Biochemist: Which surface does this nanobody cover? Its target is a bacterial protein annotated as an aminoacyl-tRNA synthetase.

Target: MRMSDEEYFRSCVSKERHLAQLLGHHNVEEFCESAGSLWENATVLPKWTRDWQACGPLLAEYELNIAYQHLPDDPHGKAIHIGTTIVHISDHPSKERALMFAIVKAAITLLEHSRHGKH

Starting nanobody: QVQLQESGGGLVQAGGSLRLSCAASGRTSRIHEMGWYRQAPGKERELVATIRRSGGTNYADSVRGRFTIARDNAKNTVYLQMNSLNPEDTAVYYCNAERLNIDKFSFDDYWGQGTQVTVSS

The two are predicted to dock like this:
């Protein structure tokens, strides 16, 4: 069963907050809950799951390898694999949104493996 | 796979300045972050400052505003400018490089031998 649109939106903002923390942003606050805008003090943070211009650079920085897999007996169908991250395309509003979510989720997983426990 | 050579440590009076350098050699192409850590006698090693390949920096609260990290990508070298030094900054300073390990989906850490910084009162 798919998430509601509101649940999906909130999961995206939650992933963005988590990534922001791993990247070392402090005092992250949300303004305008319907827009899901995260701010570090007076500076708006990128919407990594929603804006390709924000998301795409993560691929280059972490040299992420993207694979698409057809899962013939899986009712969810096609999946995106990045490292240990698996995202089912049918769980997202579009293939593009699924890809951005997968990139952000993979970046989070990778950064959590940092030896130094980056902020 | 990566070798780190620190230089620039020494003895300085309180209020003074020092500039540390760390040159990386070997398989440097996937180094995504370099930085400085320090360890005073009887204490755990602590973060001082880091700089990403993209230029993003992070500083420990205790050095923010006094220390500046910079990277020369052409020379694979990072610098730590330390101003307004006080005796609490006395420690061995270690250079660190984190290198992306695609096969393990993780990072490998490389450390220098350390350089002593001593700030006299």
């Amino acid at each position: 069963m798919r998430m509601s649109d509101e649940e999906y939106f909130r999961s995206c903002v939650s992933k963005e907050r988590h990534l922001a923390q791993l990247l070392g942003h402090h005092n992250v606050e949300e303004f305008c809950e319907s827009a899901g805008s995260l701010w570090e003090n007076a500076t708006v943070l990128p919407k990594w799951t929603r804006d390709w211009q924000a998301c795409g650079p993560l691929l280059a920085e972490y040299e992420l390898n993207i694979a698409y897999q057809h899962l013939p007996d899986d009712p969810h169908g096609k999946a995106i694999h990045i490292g240990t991250t698996i995202v089912h395309i049918s769980d997202h509003p579009s293939k593009e949104r699924a890809l951005m979510f997968a990139i952000v989720k993979a970046a989070i997983t990778l950064l959590e493996h940092s030896r130094h426990g980056k902020h | 796979q990566v070798q780190l050579q620190e230089s620039g440590g020494g003895l300085v009076q309180a209020g003074g300045s020092l500039r540390l350098s760390c040159a990386a050699s070997g398989r440097t192409s996937r180094i995504h972050e370099m930085g400085w850590y320090r360890q005073a006698p009887g204490k755990e090693r602590e973060l001082v400052a880091t700089i990403r390949r993209s230029g993003g920096t992070n500083y420990a609260d205790s050095v923010r505003g006094r220390f500046t990290i910079a990277r020369d990508n052409a020379k694979n070298t990072v610098y730590l400018q330390m101003n307004s030094l006080n005796p609490e900054d006395t420690a061995v300073y270690y250079c660190n490089a984190e290198r992306l390990n695609i096969d393990k989906f993780s990072f490998d850490d490389y450390w220098g031998q350390g350089t002593q910084v001593t700030v006299s009162s």

Structural biologist: A patch of helices and loops, where target Tyr62, Leu110 and Leu111 offer hydrophobic surface alongside charged Glu63 and Arg115. All structures and binding outcomes here are computed, not measured. Numbering is sequential along each chain, not by an antibody scheme.

Biochemist: Binder Glu33, in CDR1, has no steady target contact. Would p.Glu33Lys tighten or loosen the grip?

Structural biologist: Tighten it, by prediction, so this variant becomes the template, the best design so far. Lys33 hydrogen-bonds to target Ser114, and binder Arg53 gains a bond to the backbone of target Glu61. A long hydrogen-bond donor may suit this spot better than an acid.

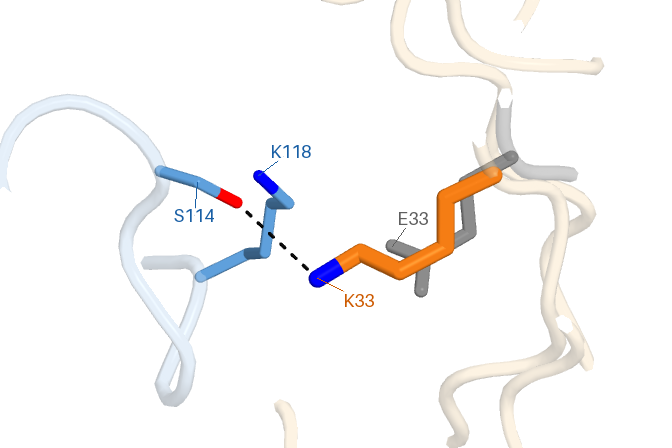
The p.Glu33Lys replacement beside target Ser114 and Lys118, with the old side chain gray, the new one orange and target residues blue. Here and below, any dashes link polar atoms that lie close in one sampled model; only those that persist from model to model count as bonds in the text.

Biochemist: Binder Arg52, in CDR2, rests against target Leu23. Would you expect p.Arg52Trp to help engagement?

Structural biologist: Yes, it is predicted to help, and it joins the template. Trp52 lies against target Leu23 and Gly24 and hydrogen-bonds to the Leu22 backbone. The indole plausibly supplies both a broad face and a donor, though the pose also shifts and changes contacts elsewhere.

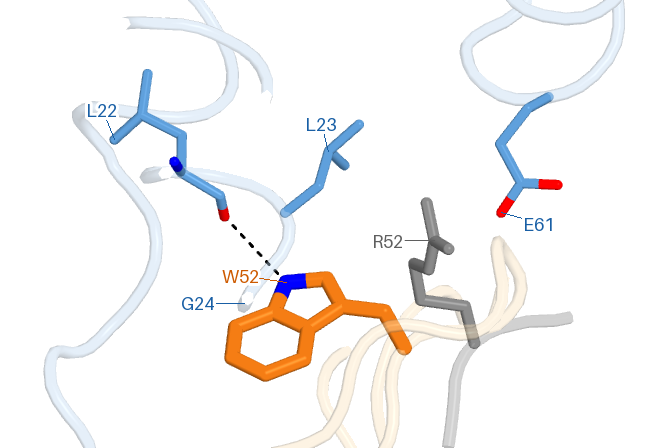
The p.Arg52Trp replacement with target Leu22, Leu23 and Gly24.

Biochemist: In CDR3, Ile102 touches target Glu63. Is binding increased, decreased or unchanged by p.Ile102Leu?

Structural biologist: Decreased, in the model. Leucine still touches Glu63, but binder Glu98 loses its packing against target Ser114. The different branching may nudge the loop.

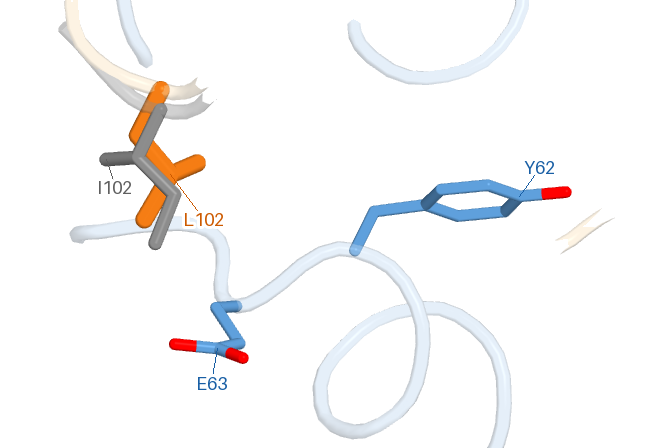
The p.Ile102Leu replacement with target Tyr62 and Glu63.

Biochemist: CDR3's Asp109 forms a salt bridge with target Arg115. Does p.Asp109Tyr make a better, worse or equivalent binder?

Structural biologist: A far worse one, as computed. Tyrosine touches Arg115 and hydrogen-bonds to the target backbone there and at His113, but this apparently cannot make up for the lost charge pair.

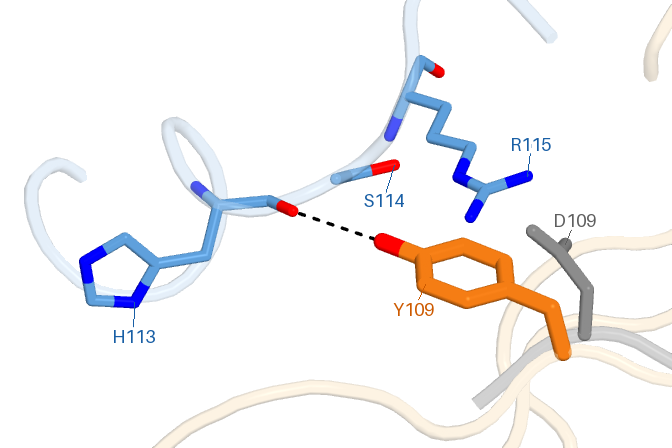
The p.Asp109Tyr replacement with target His113, Ser114 and Arg115.

Biochemist: Leu100, in CDR3, nestles against target Tyr62, Glu63 and Leu110. What does p.Leu100Phe do to affinity?

Structural biologist: It sharply lowers predicted affinity. No reliable binding arrangement emerges, so I can only infer that the ring is too bulky for the space leucine fills.

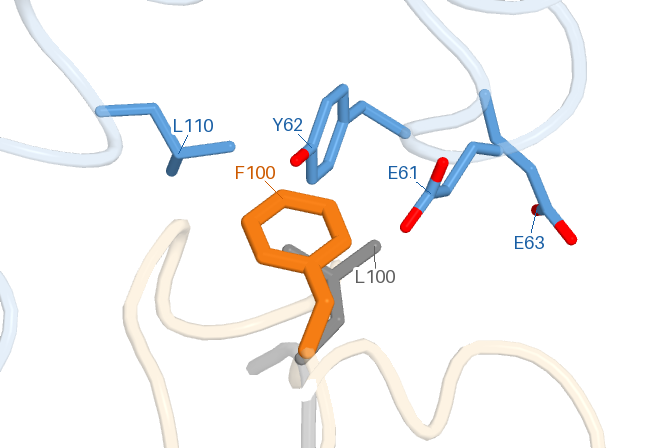
The p.Leu100Phe replacement with target Tyr62, Glu63 and Leu110.

Biochemist: CDR2's Gly56 only grazes target Leu23, Gly24 and His25. Does p.Gly56Ser hurt binding?

Structural biologist: No, predicted binding is essentially unchanged, and the template keeps glycine. Serine merely brushes Leu23 and His25. Binder Trp52 and Thr57 lose hydrogen bonds while Phe105 gains packing, which may balance out.

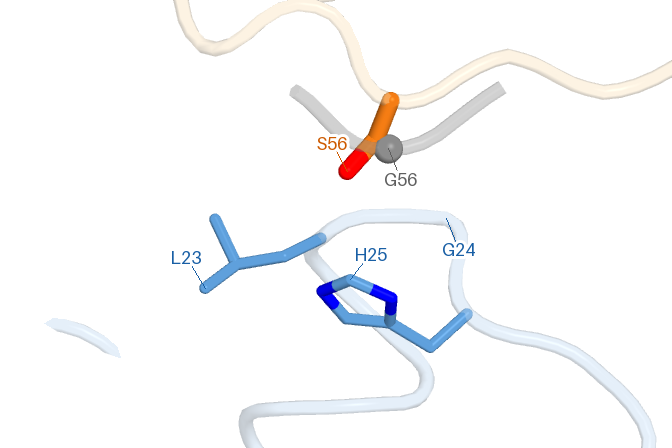
The p.Gly56Ser replacement with target Leu23, Gly24 and His25.

Biochemist: Phe107, in CDR3, contacts target Tyr62, Leu110, Leu111, His113 and Ser114. Would p.Phe107Trp tighten or loosen the grip?

Structural biologist: Loosen it greatly, the prediction says, leaving the nanobody without a dependable placement. Phenylalanine probably fits too snugly to leave room for an indole.

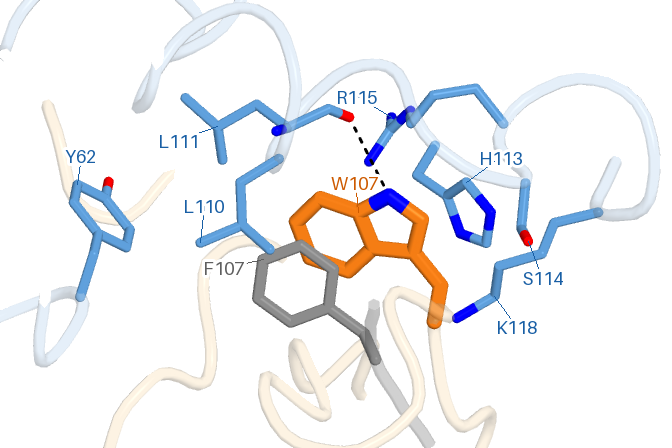
The p.Phe107Trp replacement with target Tyr62, Leu110, Leu111, His113 and Ser114.

Biochemist: Next door, binder Ser106 sits against target His113. Should p.Ser106Phe help engagement?

Structural biologist: No, it is expected to hinder engagement severely. There is no trustworthy pose to read contacts from, but a large ring could crowd His113.

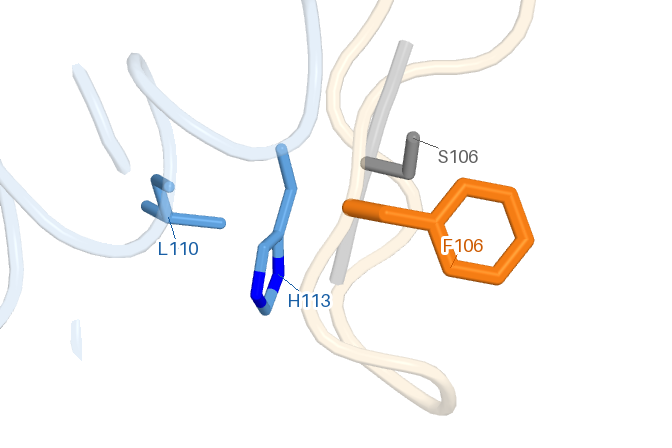
The p.Ser106Phe replacement with target Leu110 and His113.

Biochemist: The template's Lys33 hydrogen-bonds to target Ser114 and the Arg115 backbone. How would you classify binding with p.Lys33Asp?

Structural biologist: Decreased, by prediction. Aspartate loses those bonds and touches target His116 instead. It is short and cannot donate as lysine does, which likely explains the loss.

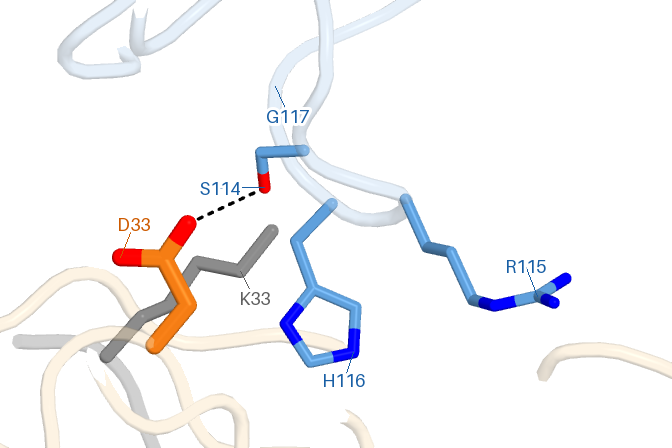
The p.Lys33Asp replacement with target Ser114, Arg115 and His116.

Biochemist: Back at binder Ser106, against target His113, evaluate p.Ser106Leu: better, worse or equivalent?

Structural biologist: A far worse predicted binder, with no convincing bound arrangement. Since leucine fares like phenylalanine, the position seems to need something small or polar.

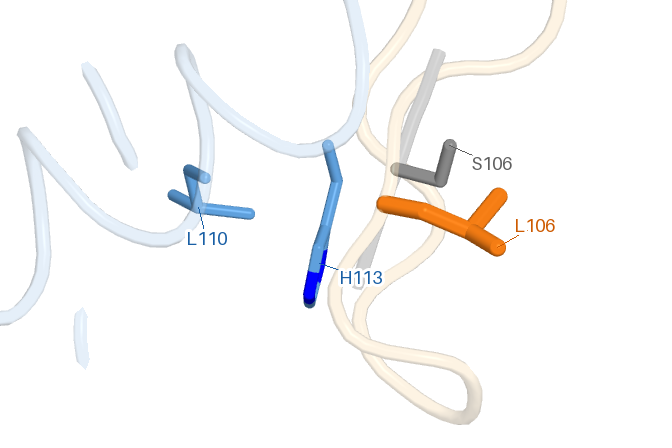
The p.Ser106Leu replacement with target Leu110 and His113.

Biochemist: CDR3's Glu98 hydrogen-bonds to target Ser114 and the Arg115 backbone, and pairs with that arginine's charge. What does p.Glu98Leu do to affinity?

Structural biologist: Computed affinity falls steeply, and the binder's position becomes uncertain. Leucine can make none of those polar interactions, which is the probable cause.

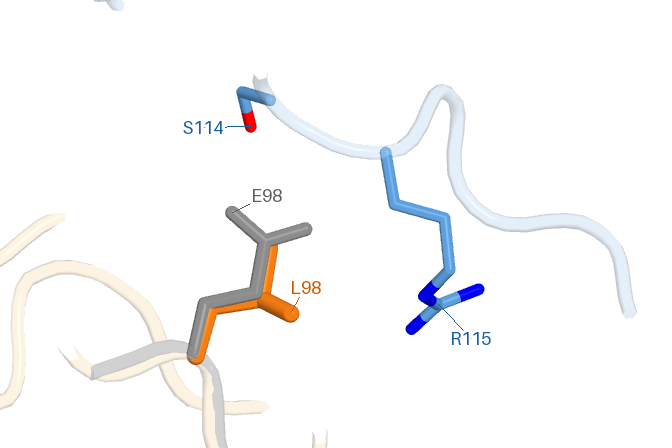
The p.Glu98Leu variant laid onto the template's pose, with target Ser114 and Arg115.

Biochemist: Return to binder Lys33 and its bonds to target Ser114 and Arg115. Does p.Lys33Leu hurt binding?

Structural biologist: Yes, it hurts modelled binding. Leucine trades those bonds for contact with target His116. So avoiding an acid is apparently not enough: glutamate, aspartate and leucine all lack lysine's positively charged donor.

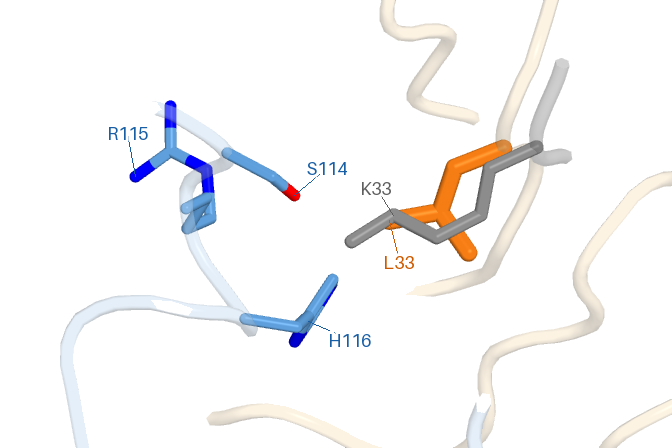
The p.Lys33Leu replacement with target Ser114, Arg115 and His116.

Biochemist: Phe105, in CDR3, leans on target Thr109 and Leu110, and its backbone hydrogen-bonds to His113. Would p.Phe105Gln tighten or loosen the grip?

Structural biologist: The predicted grip is much looser, and no credible complex results. Glutamine could in principle keep the backbone bond, so the missing hydrophobic ring is the likelier problem.

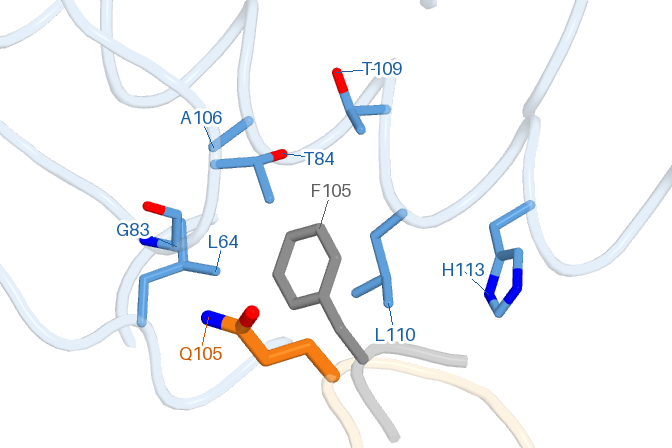
The p.Phe105Gln replacement with target residues including Thr109, Leu110 and His113.

Biochemist: CDR2's Thr57 hydrogen-bonds through its backbone to target His26. Would you expect p.Thr57Ile to help?

Structural biologist: Yes, the predicted gain is large, and the template takes it on. Ile57 keeps that bond and adds a backbone-to-backbone bond with target Gly24, while binder His32 gains one to target Tyr62. Isoleucine may settle the backbone against the target loop, though the contacts don't show what its side chain contributes.

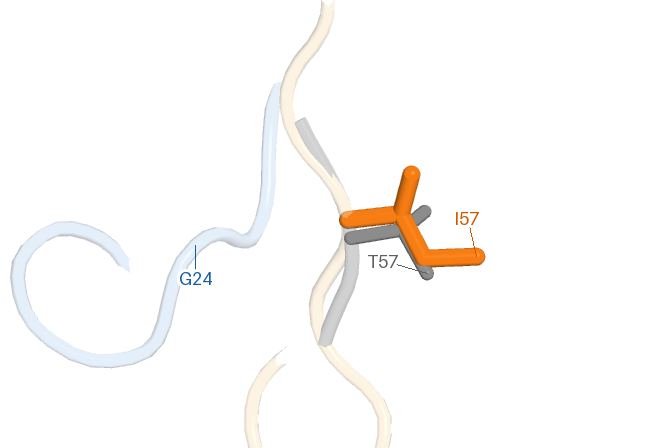
The p.Thr57Ile replacement with target Gly24.

Biochemist: In this template, Ser106 still touches target His113. Is binding now increased, decreased or unchanged by p.Ser106Leu?

Structural biologist: Greatly decreased in the prediction, again without a reliable pose. The CDR2 change apparently does nothing to relieve the constraint here.

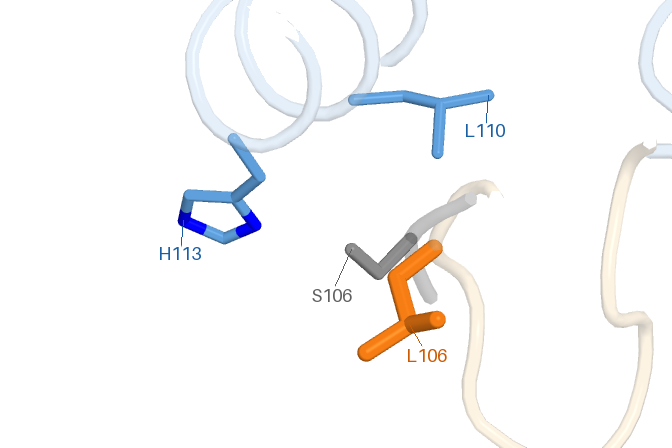
The p.Ser106Leu replacement in the Ile57 template, with target Leu110 and His113.

Biochemist: CDR2's Asn58 lies against target His26. Is p.Asn58Phe better, worse or equivalent?

Structural biologist: About equivalent, as modelled, so asparagine stays. The ring keeps His26 and also reaches target Lys118 and His119, but binder Ile57 loses its bond to His26, perhaps cancelling the benefit.

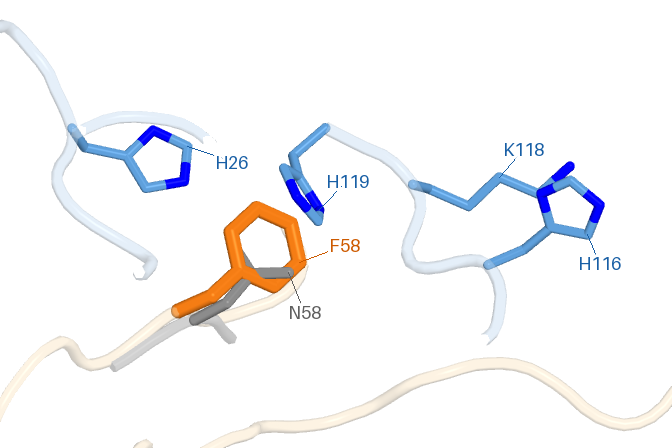
The p.Asn58Phe replacement with target His26, His116, Lys118 and His119.

Biochemist: Which design comes out best overall?

Structural biologist: The one carrying p.Glu33Lys + p.Arg52Trp + p.Thr57Ile. It is predicted to bind far better than the starting nanobody, with a confidently modelled interface.

Its sequence: QVQLQESGGGLVQAGGSLRLSCAASGRTSRIHKMGWYRQAPGKERELVATIWRSGGINYADSVRGRFTIARDNAKNTVYLQMNSLNPEDTAVYYCNAERLNIDKFSFDDYWGQGTQVTVSS

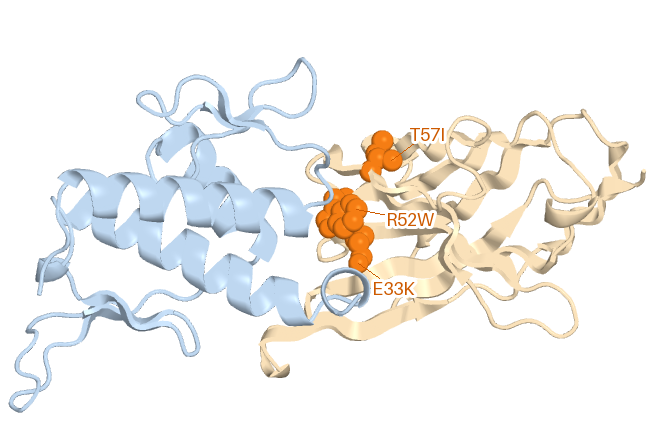
The whole final complex, target pale blue and binder pale orange, with side chains that differ from the start as orange spheres.

Biochemist: So what does this target want from a binder?

Structural biologist: The predictions favor a closely fitted hydrophobic CDR3, with Leu100, Phe105 and Phe107 gathered around target Leu110, isoleucine at 102 and a small serine at 106. Around target Ser114 and Arg115, they favor polar partners: acidic Glu98 and Asp109, plus the long donor Lys33. Along target Leu22 to His26, they favor an aromatic donor, Trp52, and Ile57 with its backbone hydrogen bonds.

They argue against adding bulk at binder positions 100, 106 and 107, making 105 polar, or removing the charges at 33, 98 and 109. Binder positions 56 and 58 tolerate the replacements tried, but touching more of the target does not by itself improve predicted binding.